A nanobody against a Flavobacteriales TonB C-terminal domain-containing protein

The surface that this nanobody covers on its target, a TonB C-terminal domain-containing protein from Flavobacteriales, consists mainly of a helical face and a neighbouring β-strand. Both contribute hydrophobic side chains, the strand offers backbone hydrogen bonds, and charged residues lie around them.

Target sequence: MKALTLTLSLFIAQFAFGQQIYTGDQVDQHAIYPKNCEKEKSVKDCFSKSISVDLGDLMGDVAEQFKEKSYVTRVNFVINEDGSISDIRSSTNDEFGQKTAKVLEMVFAKNELSDKKIQPAVLNGKNVKMSYSLPVRLQNM

Starting binder sequence: EVQLVESGGGLVQAGGSLRLSCVASGIISKYLTLAWYRQPPGNERDWVATIYDRISMYADSVKGRFTVSRDNAKNTLYLQMNSLEPEDTATYYCWDHNRKIWGQGTLVTVSS

The two are predicted to dock like this:
Amino acid sequence: MKALTLTLSLFIAQFAFGQQIYTGDQVDQHAIYPKNCEKEKSVKDCFSKSISVDLGDLMGDVAEQFKEKSYVTRVNFVINEDGSISDIRSSTNDEFGQKTAKVLEMVFAKNELSDKKIQPAVLNGKNVKMSYSLPVRLQNM
Amino acid sequence: EVQLVESGGGLVQAGGSLRLSCVASGIISKYLTLAWYRQPPGNERDWVATIYDRISMYADSVKGRFTVSRDNAKNTLYLQMNSLEPEDTATYYCWDHNRKIWGQGTLVTVSS
Repeated sequence: MKALTLTLSLFIAQFAFGQQIYTGDQVDQHAIYPKNCEKEKSVKDCFSKSISVDLGDLMGDVAEQFKEKSYVTRVNFVINEDGSISDIRSSTNDEFGQKTAKVLEMVFAKNELSDKKIQPAVLNGKNVKMSYSLPVRLQNM
Repeated sequence: EVQLVESGGGLVQAGGSLRLSCVASGIISKYLTLAWYRQPPGNERDWVATIYDRISMYADSVKGRFTVSRDNAKNTLYLQMNSLEPEDTATYYCWDHNRKIWGQGTLVTVSS
């Protein structure tokens, strides 16, 4: 009983290797943001700058709702093997984080409406899931 | 024609702090997207942080250590750098995304 259970657990872990979520530093090729980043020497840097511009462009209405001196969150998401986006969430359990994550959903929805798709990360010649994390700050006076 | 001029770079020990400034010769409104980049010696230029109005976003490598801010009355963009590491050694540039203008850069050297 215990030996069989342990064997199944190890077997499942071995087959789950292809479902693992990697960070950008663990892949051979970073995911590529659909803003001509495929032409850049640093695909990772282009991804980061392009998503920050797109998020910033849509944050105006959220910024008007929050009046404390500052707010800090981190928004996280997963880029799947087919380039689709999942698991969009904030690291903070507060309204600023939740609304910032919602704006990020709008960024990806806007990209999809323009037929702009993220190219997935590559590891060992295969498309893999890649996590992305973006620290965000709102600074009021 | 707007020009961007960075200052505040220098030699600092690891663990130290620096504040970089980027002064624009023209008006920087809250609607401009401004950014800091850095170019380590012998490497490509890397994104550091973006600011639009009061919203700022950061590269994961500088999270919690660097803060971008702006003073629109002085037409100045700032980068506060704390807990500096030797890997932060680079020439730092400010960028106006809307006008597609680079500054000339300021060198930061972090010694171990």

Residues are numbered sequentially along each chain, not by an antibody scheme. All structures and effects described here are computed rather than measured, and real binding may differ.

In the starting design, the binder's CDR2 runs along the target strand, where binder Arg54, Ser56 and Tyr58 form main-chain hydrogen bonds with target Gln139, Arg137 and Pro135, respectively. Binder Ile55 and Met57 each touch both helical and strand residues. From the binder framework, Trp47 rests against target Ser48, Lys49, Ser52 and Leu134, while binder Glu44 and Asp60 form salt bridges with target Lys41 and Arg74. Each mutant is made from, and compared with, the best design so far, called the template.

1. The combination p.Tyr52Arg+p.Ser56Thr+p.Met57Phe likely makes the nanobody a tighter binder than the starting template. All three substitutions lie in CDR2. Binder Arg52 keeps the tyrosine's contact with target Gly56 and adds a salt bridge to target Asp57. Binder Thr56 preserves the main-chain bond to target Arg137. Binder Phe57, like the methionine, meets target Ser52, Leu55, Leu134 and Val136, and it also reaches Gly56. Elsewhere, binder Trp47 and Tyr58 lose their hydrogen bonds to target Asp45 and Pro135, and binder Lys63 no longer leans on target Arg74. The new charge pair is a plausible source of the gain, but this mutant cannot separate the three substitutions. All are carried forward in the new template.

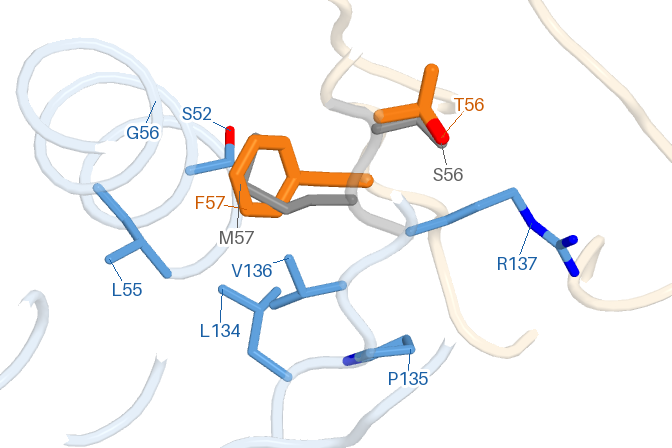
Binder p.Met57Phe and p.Ser56Thr beside target Ser52, Leu55, Leu134, Val136 and Arg137, with old side chains gray, new ones orange and target residues blue. Throughout, dashed lines are the polar contacts of just the one model drawn; the description keeps to bonds found in a majority of the models.

2. The substitution p.Ile55Asn is expected to lower affinity for the target sharply. In the template, this CDR2 isoleucine nestles against target Met59, Ala63 and Leu138, whereas the mutant cannot be placed reliably on the target. Asparagine is similar in size but polar, and its amide would probably shed water without finding good partners in this nonpolar patch. The template is kept.

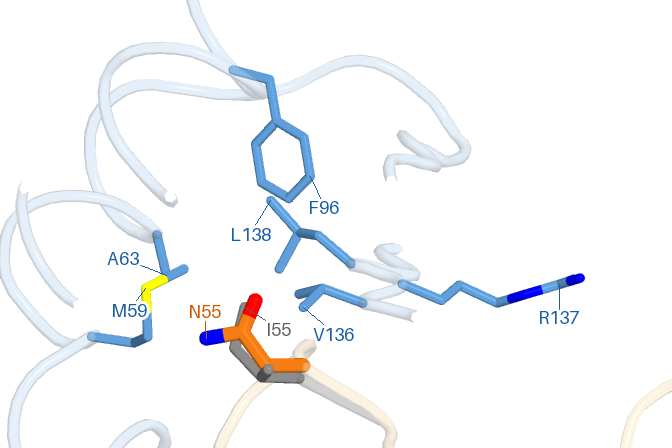
Binder p.Ile55Asn with target Met59, Ala63 and Leu138.

3. Relative to the template, p.Phe57Val is predicted to weaken the association greatly. The binder's phenylalanine spans from target Ser52, Leu55 and Gly56 on the helix to Leu134 and Val136 on the strand. With valine, no dependable binding geometry emerges. A short, β-branched side chain may be unable to reach across that gap, and phenylalanine stays.

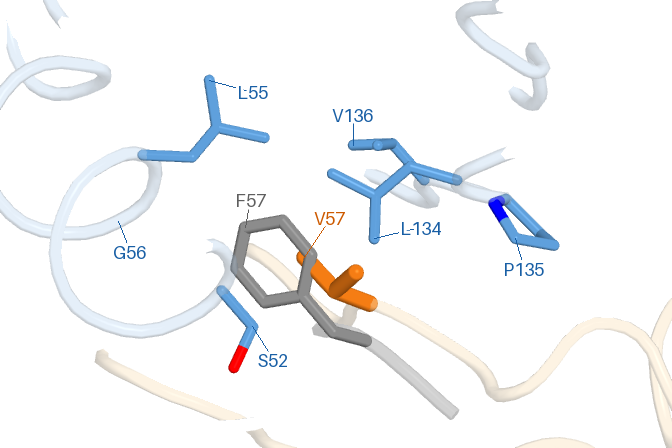
Binder p.Phe57Val among target Ser52, Leu55, Gly56, Leu134 and Val136.

4. Applied to the template, p.Thr33Ser+p.Arg54Tyr+p.Phe57Arg yields what is modelled as a much looser binder. Binder Thr33, in CDR1, only grazes target Val53 and Asp57. Binder Arg54 does more, forming a salt bridge with target Glu64 and hydrogen bonds with target Asn140 and the Ala63 backbone. The mutant has no well-defined position on the target and is set aside. Tyrosine cannot maintain the salt bridge, and arginine at binder position 57 would bring a charge among hydrophobic residues, so either could be responsible.

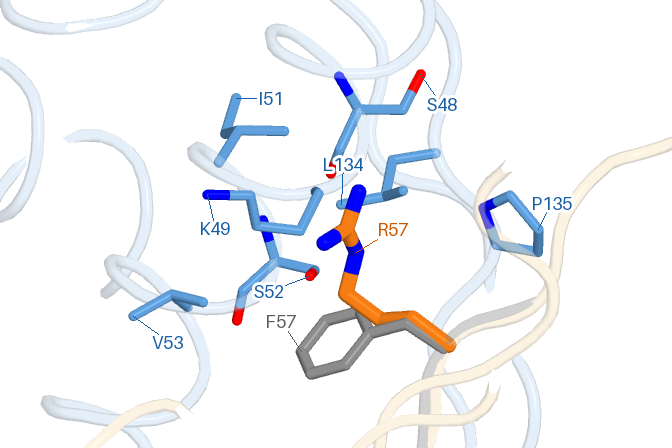
Binder p.Phe57Arg, laid onto the template's pose, with target Ser48, Lys49, Ser52 and Leu134.

5. For the binder carrying p.Arg52Phe, the predicted association is strongly disfavored relative to the template. The arginine lies against target Gly56 and pairs with target Asp57, while the mutant complex is too uncertain to assign contacts. A phenyl ring offers bulk but no charge, which suggests that the salt bridge matters here. Arginine is retained.

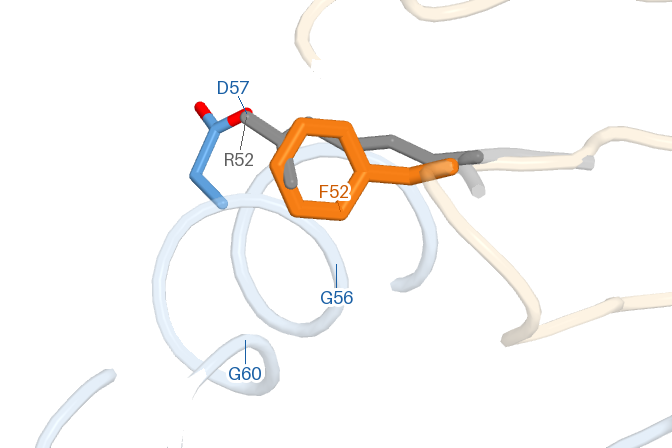
Binder p.Arg52Phe near target Gly56, Asp57 and Gly60.

6. Following p.His97Asn, computed binding to the target is essentially unaltered. This CDR3 histidine rests on target Val53, which the smaller asparagine merely brushes. That contact therefore seems to contribute little. With no clear gain, the template keeps its histidine.

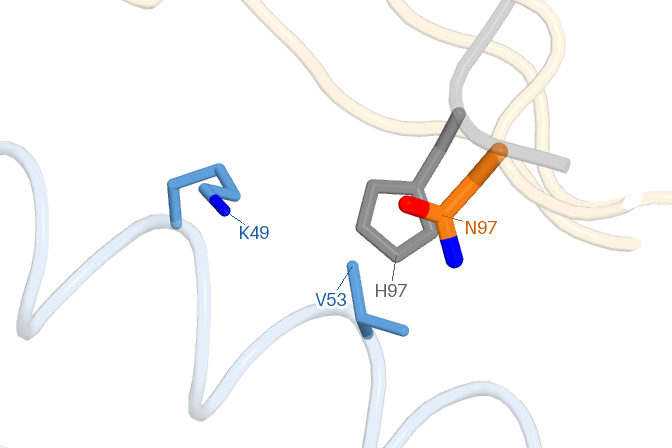
Binder p.His97Asn with target Lys49 and Val53.

7. The combination p.Leu32Tyr+p.Arg52Tyr+p.Phe57Met likely makes the nanobody a far looser binder than the template. Binder Leu32, in CDR1, has no consistent contact with the target, and the other two substitutions restore starting residues. No trustworthy complex is obtained. Loss of the salt bridge to target Asp57 would agree with mutant 5, although the effects of the three changes cannot be told apart here. The template stands.

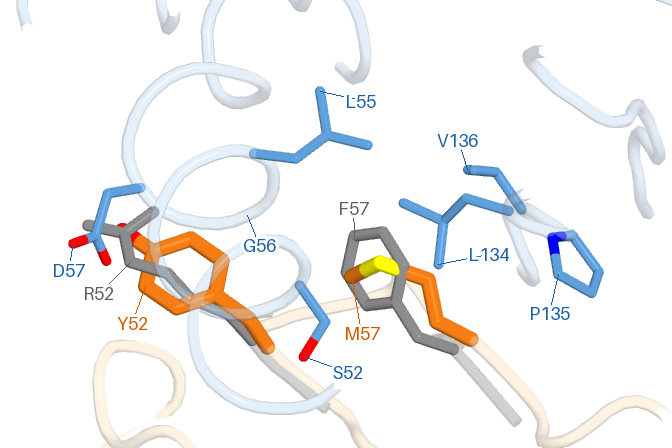
Binder p.Phe57Met and p.Arg52Tyr with target Ser52, Leu55, Gly56, Asp57 and Val136.

8. The substitution p.Phe57Leu is expected to lower affinity for the target steeply. The ring's contacts with the target helix and strand give way to an unresolved binding mode, and the mutant is dropped. Since leucine is also nonpolar, hydrophobicity alone appears insufficient. Its forked end may lack the reach or shape to fit between target Leu55 and Val136.

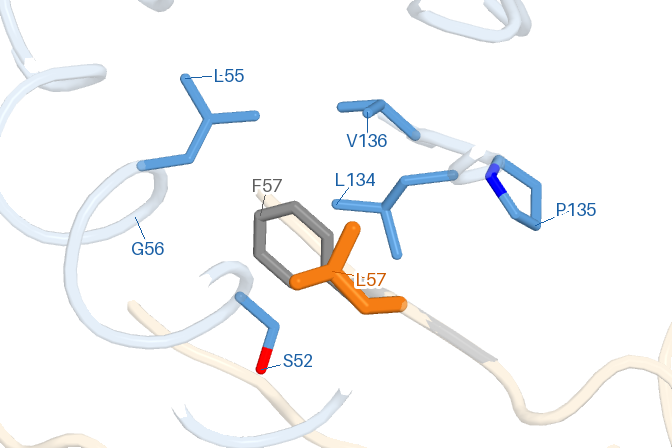
Binder p.Phe57Leu, superimposed on the template's pose, with target Ser52, Leu55, Leu134 and Val136.

9. Relative to the template, p.Ile55Tyr markedly weakens the modelled association. Isoleucine fits against target Met59, Ala63 and Leu138, but the tyrosine mutant finds no convincing placement. The long ring and its hydroxyl may be too bulky or too polar for this patch. Isoleucine remains.

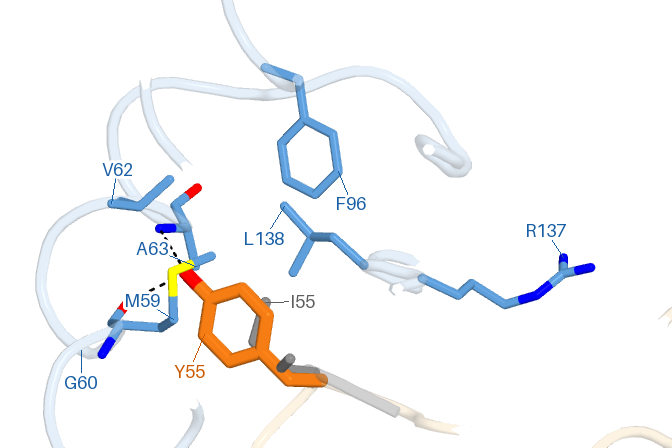
Binder p.Ile55Tyr with target Met59, Val62, Ala63, Phe96 and Leu138.

10. Applied to the template, p.Arg52Tyr+p.Ile55Met+p.Phe57Tyr is predicted to yield a much looser binder. It removes the charge facing target Asp57, puts a flexible chain in place of the isoleucine beside target Met59, and adds a hydroxyl to the ring near target Leu55 and Val136. The resulting complex is too poorly defined to show which change costs most, and none is adopted.

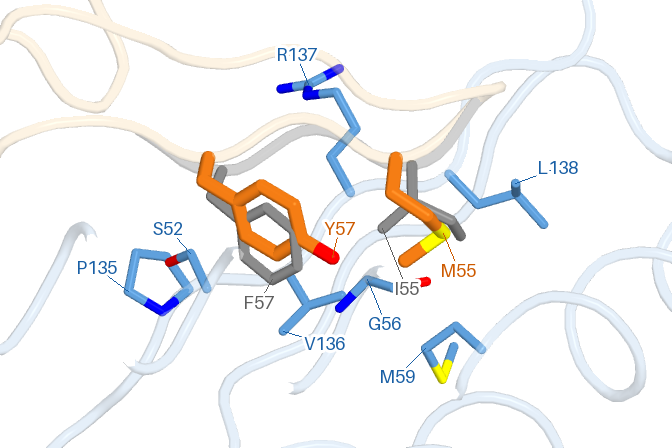
Binder p.Phe57Tyr and p.Ile55Met with target Ser52, Gly56, Met59, Val136 and Leu138.

11. For the binder carrying p.Arg54His+p.Ile55Glu+p.Phe57Asn, association is computed to be heavily disfavored relative to the template. Histidine, shorter than arginine and mostly neutral, is an unlikely partner for target Glu64. Glutamate and asparagine would present polar groups to the hydrophobic surface running from target Leu134 to Leu138. Any of these could explain why no credible binding mode appears, and the template is unchanged.

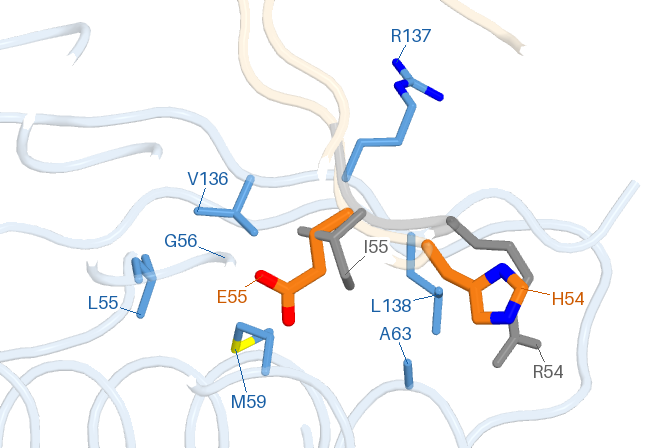
Binder p.Arg54His and p.Ile55Glu, laid onto the template's pose, with target Met59, Ala63, Arg137 and Leu138.

12. Following p.Asp53Glu+p.Thr56Asn+p.Phe57Tyr, predicted binding is greatly reduced. Binder Asp53, in CDR2, sits near the like charge of target Glu64, and glutamate keeps that charge on a longer arm. Binder Thr56 bonds to target Arg137 through its main chain, as asparagine could in principle. The mutant's position on the target is uncertain, so burial of the tyrosine hydroxyl, a substitution shared with mutant 10, is only a candidate cause. The template is kept.

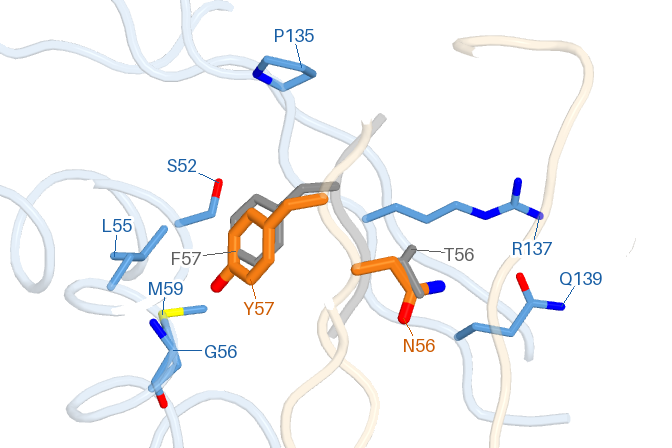
Binder p.Phe57Tyr and p.Thr56Asn with target Ser52, Leu55, Pro135, Arg137 and Gln139.

13. The substitution p.Asp53Ile likely makes the nanobody a much looser binder than the template. It removes the negative charge near target Glu64, and the isoleucine just skims target Gly60 and Ala63. Binder Tyr58 gains contact with target Arg137, binder Arg52 loses contact with target Gly56, and binder Lys63 is no longer close to target Arg74. These shifts do not explain so large a loss. The aspartate, which is retained, may help to shape the CDR2 turn.

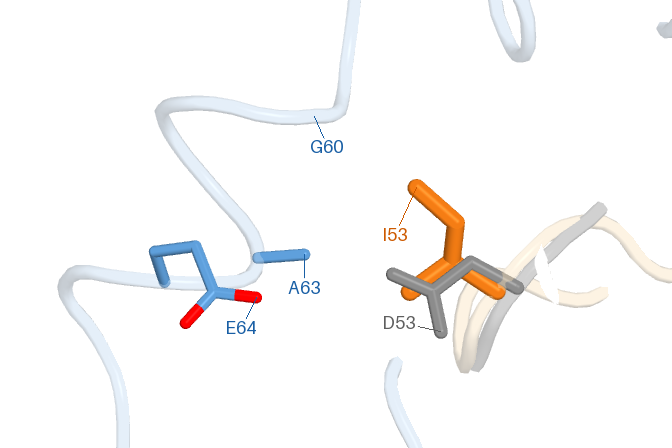
Binder p.Asp53Ile near target Gly60, Ala63 and Glu64.

14. The combination p.Arg54Thr+p.Phe57Tyr+p.Tyr58His is expected to lower affinity for the target severely. Threonine has neither the length nor the charge to pair with target Glu64, and tyrosine again brings a hydroxyl to binder position 57. Binder Tyr58 has only glancing contact with target Pro135 and Arg137 in the template. Without a reliable model of the mutant complex, the loss cannot be assigned to any one substitution, and all are discarded.

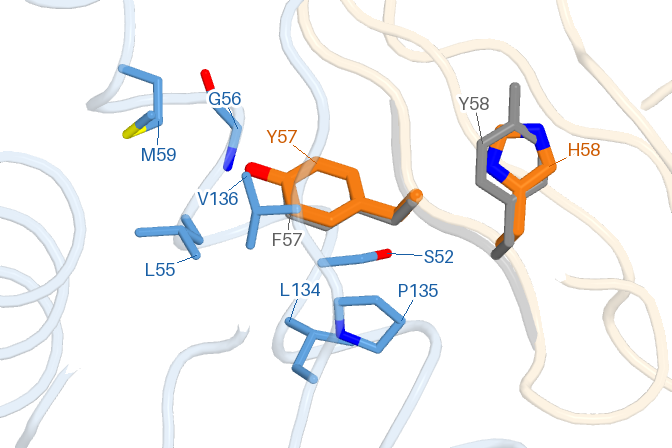
Binder p.Phe57Tyr and p.Tyr58His, superimposed on the template's pose, with target Ser52, Leu55, Leu134, Pro135 and Val136.

15. Relative to the template, p.Phe57Met is predicted to strengthen the association. Methionine gives up the contact with target Gly56 but keeps those with target Ser52, Leu55, Leu134 and Val136, and binder Trp47 regains its backbone hydrogen bond to target Asp45. A long, unbranched, flexible chain may fill this site while letting the framework settle more comfortably than the ring does. The gain in mutant 1 thus seems to come despite its phenylalanine. This mutant becomes the template.

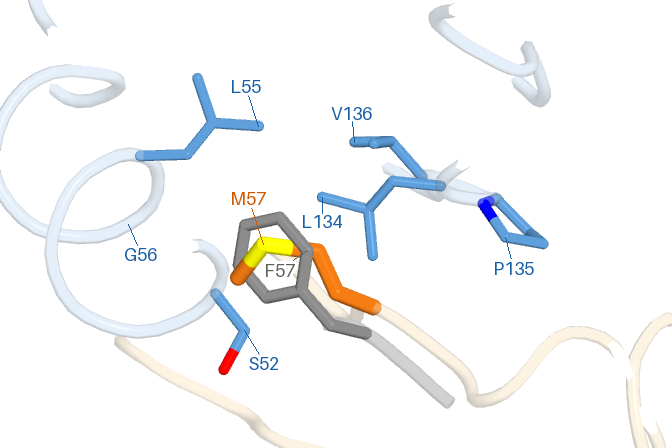
Binder p.Phe57Met among target Ser52, Leu55, Gly56, Leu134 and Val136.

16. Applied to this template, p.Arg52Tyr is expected to yield a far looser binder. The arginine's salt bridge to target Asp57 is no longer possible, and the nanobody takes up no clear position. Together with mutant 5, this points to a preference for the positive side chain whether binder position 57 holds phenylalanine or methionine. Arginine stays.

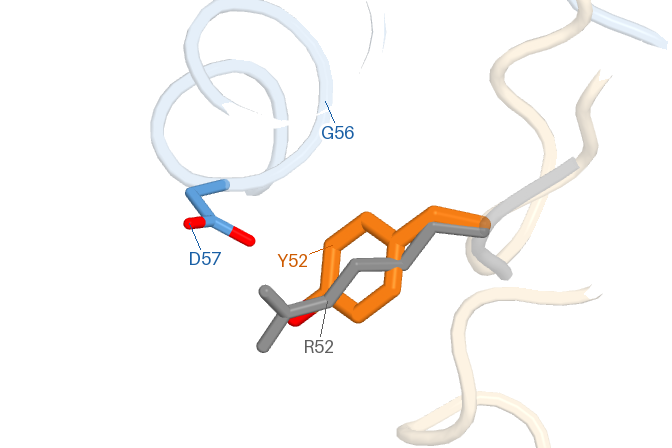
Binder p.Arg52Tyr, laid onto the template's pose, with target Gly56 and Asp57.

The best design overall is mutant 15, which differs from the start by p.Tyr52Arg+p.Ser56Thr. It is predicted to bind far better than the starting design, although its interface is modelled with only moderate confidence.

Final binder sequence: EVQLVESGGGLVQAGGSLRLSCVASGIISKYLTLAWYRQPPGNERDWVATIRDRITMYADSVKGRFTVSRDNAKNTLYLQMNSLEPEDTATYYCWDHNRKIWGQGTLVTVSS

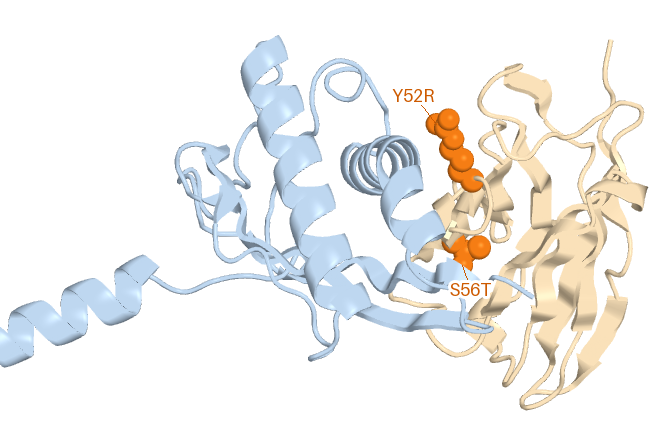
The whole final complex, with the target pale blue, the binder pale orange and the side chains from p.Tyr52Arg+p.Ser56Thr as orange spheres.

Against this target, the predictions favor a CDR2 that pairs with the strand through its main chain and sets two well-fitting hydrophobic side chains between strand and helical face. Binder position 55 favors isoleucine, against target Met59, Ala63 and Leu138. Binder position 57 favors methionine, with phenylalanine second, against target Leu55, Leu134 and Val136. Beside them, arginine is preferred at binder position 52, opposite target Asp57. Binder Arg54, opposite target Glu64, looks worth keeping, but neither it nor binder Thr56 is varied alone, and the framework contacts around binder Trp47 are untested. Binder position 97 accepts histidine or asparagine.

The predictions argue against phenylalanine or tyrosine at binder position 52, asparagine or tyrosine at 55, and valine or leucine at 57. Polar residues at 57 also fare poorly, though they are seen only in combinations. Isoleucine in place of binder Asp53 is disfavored too, even though it removes an apparent repulsion from target Glu64.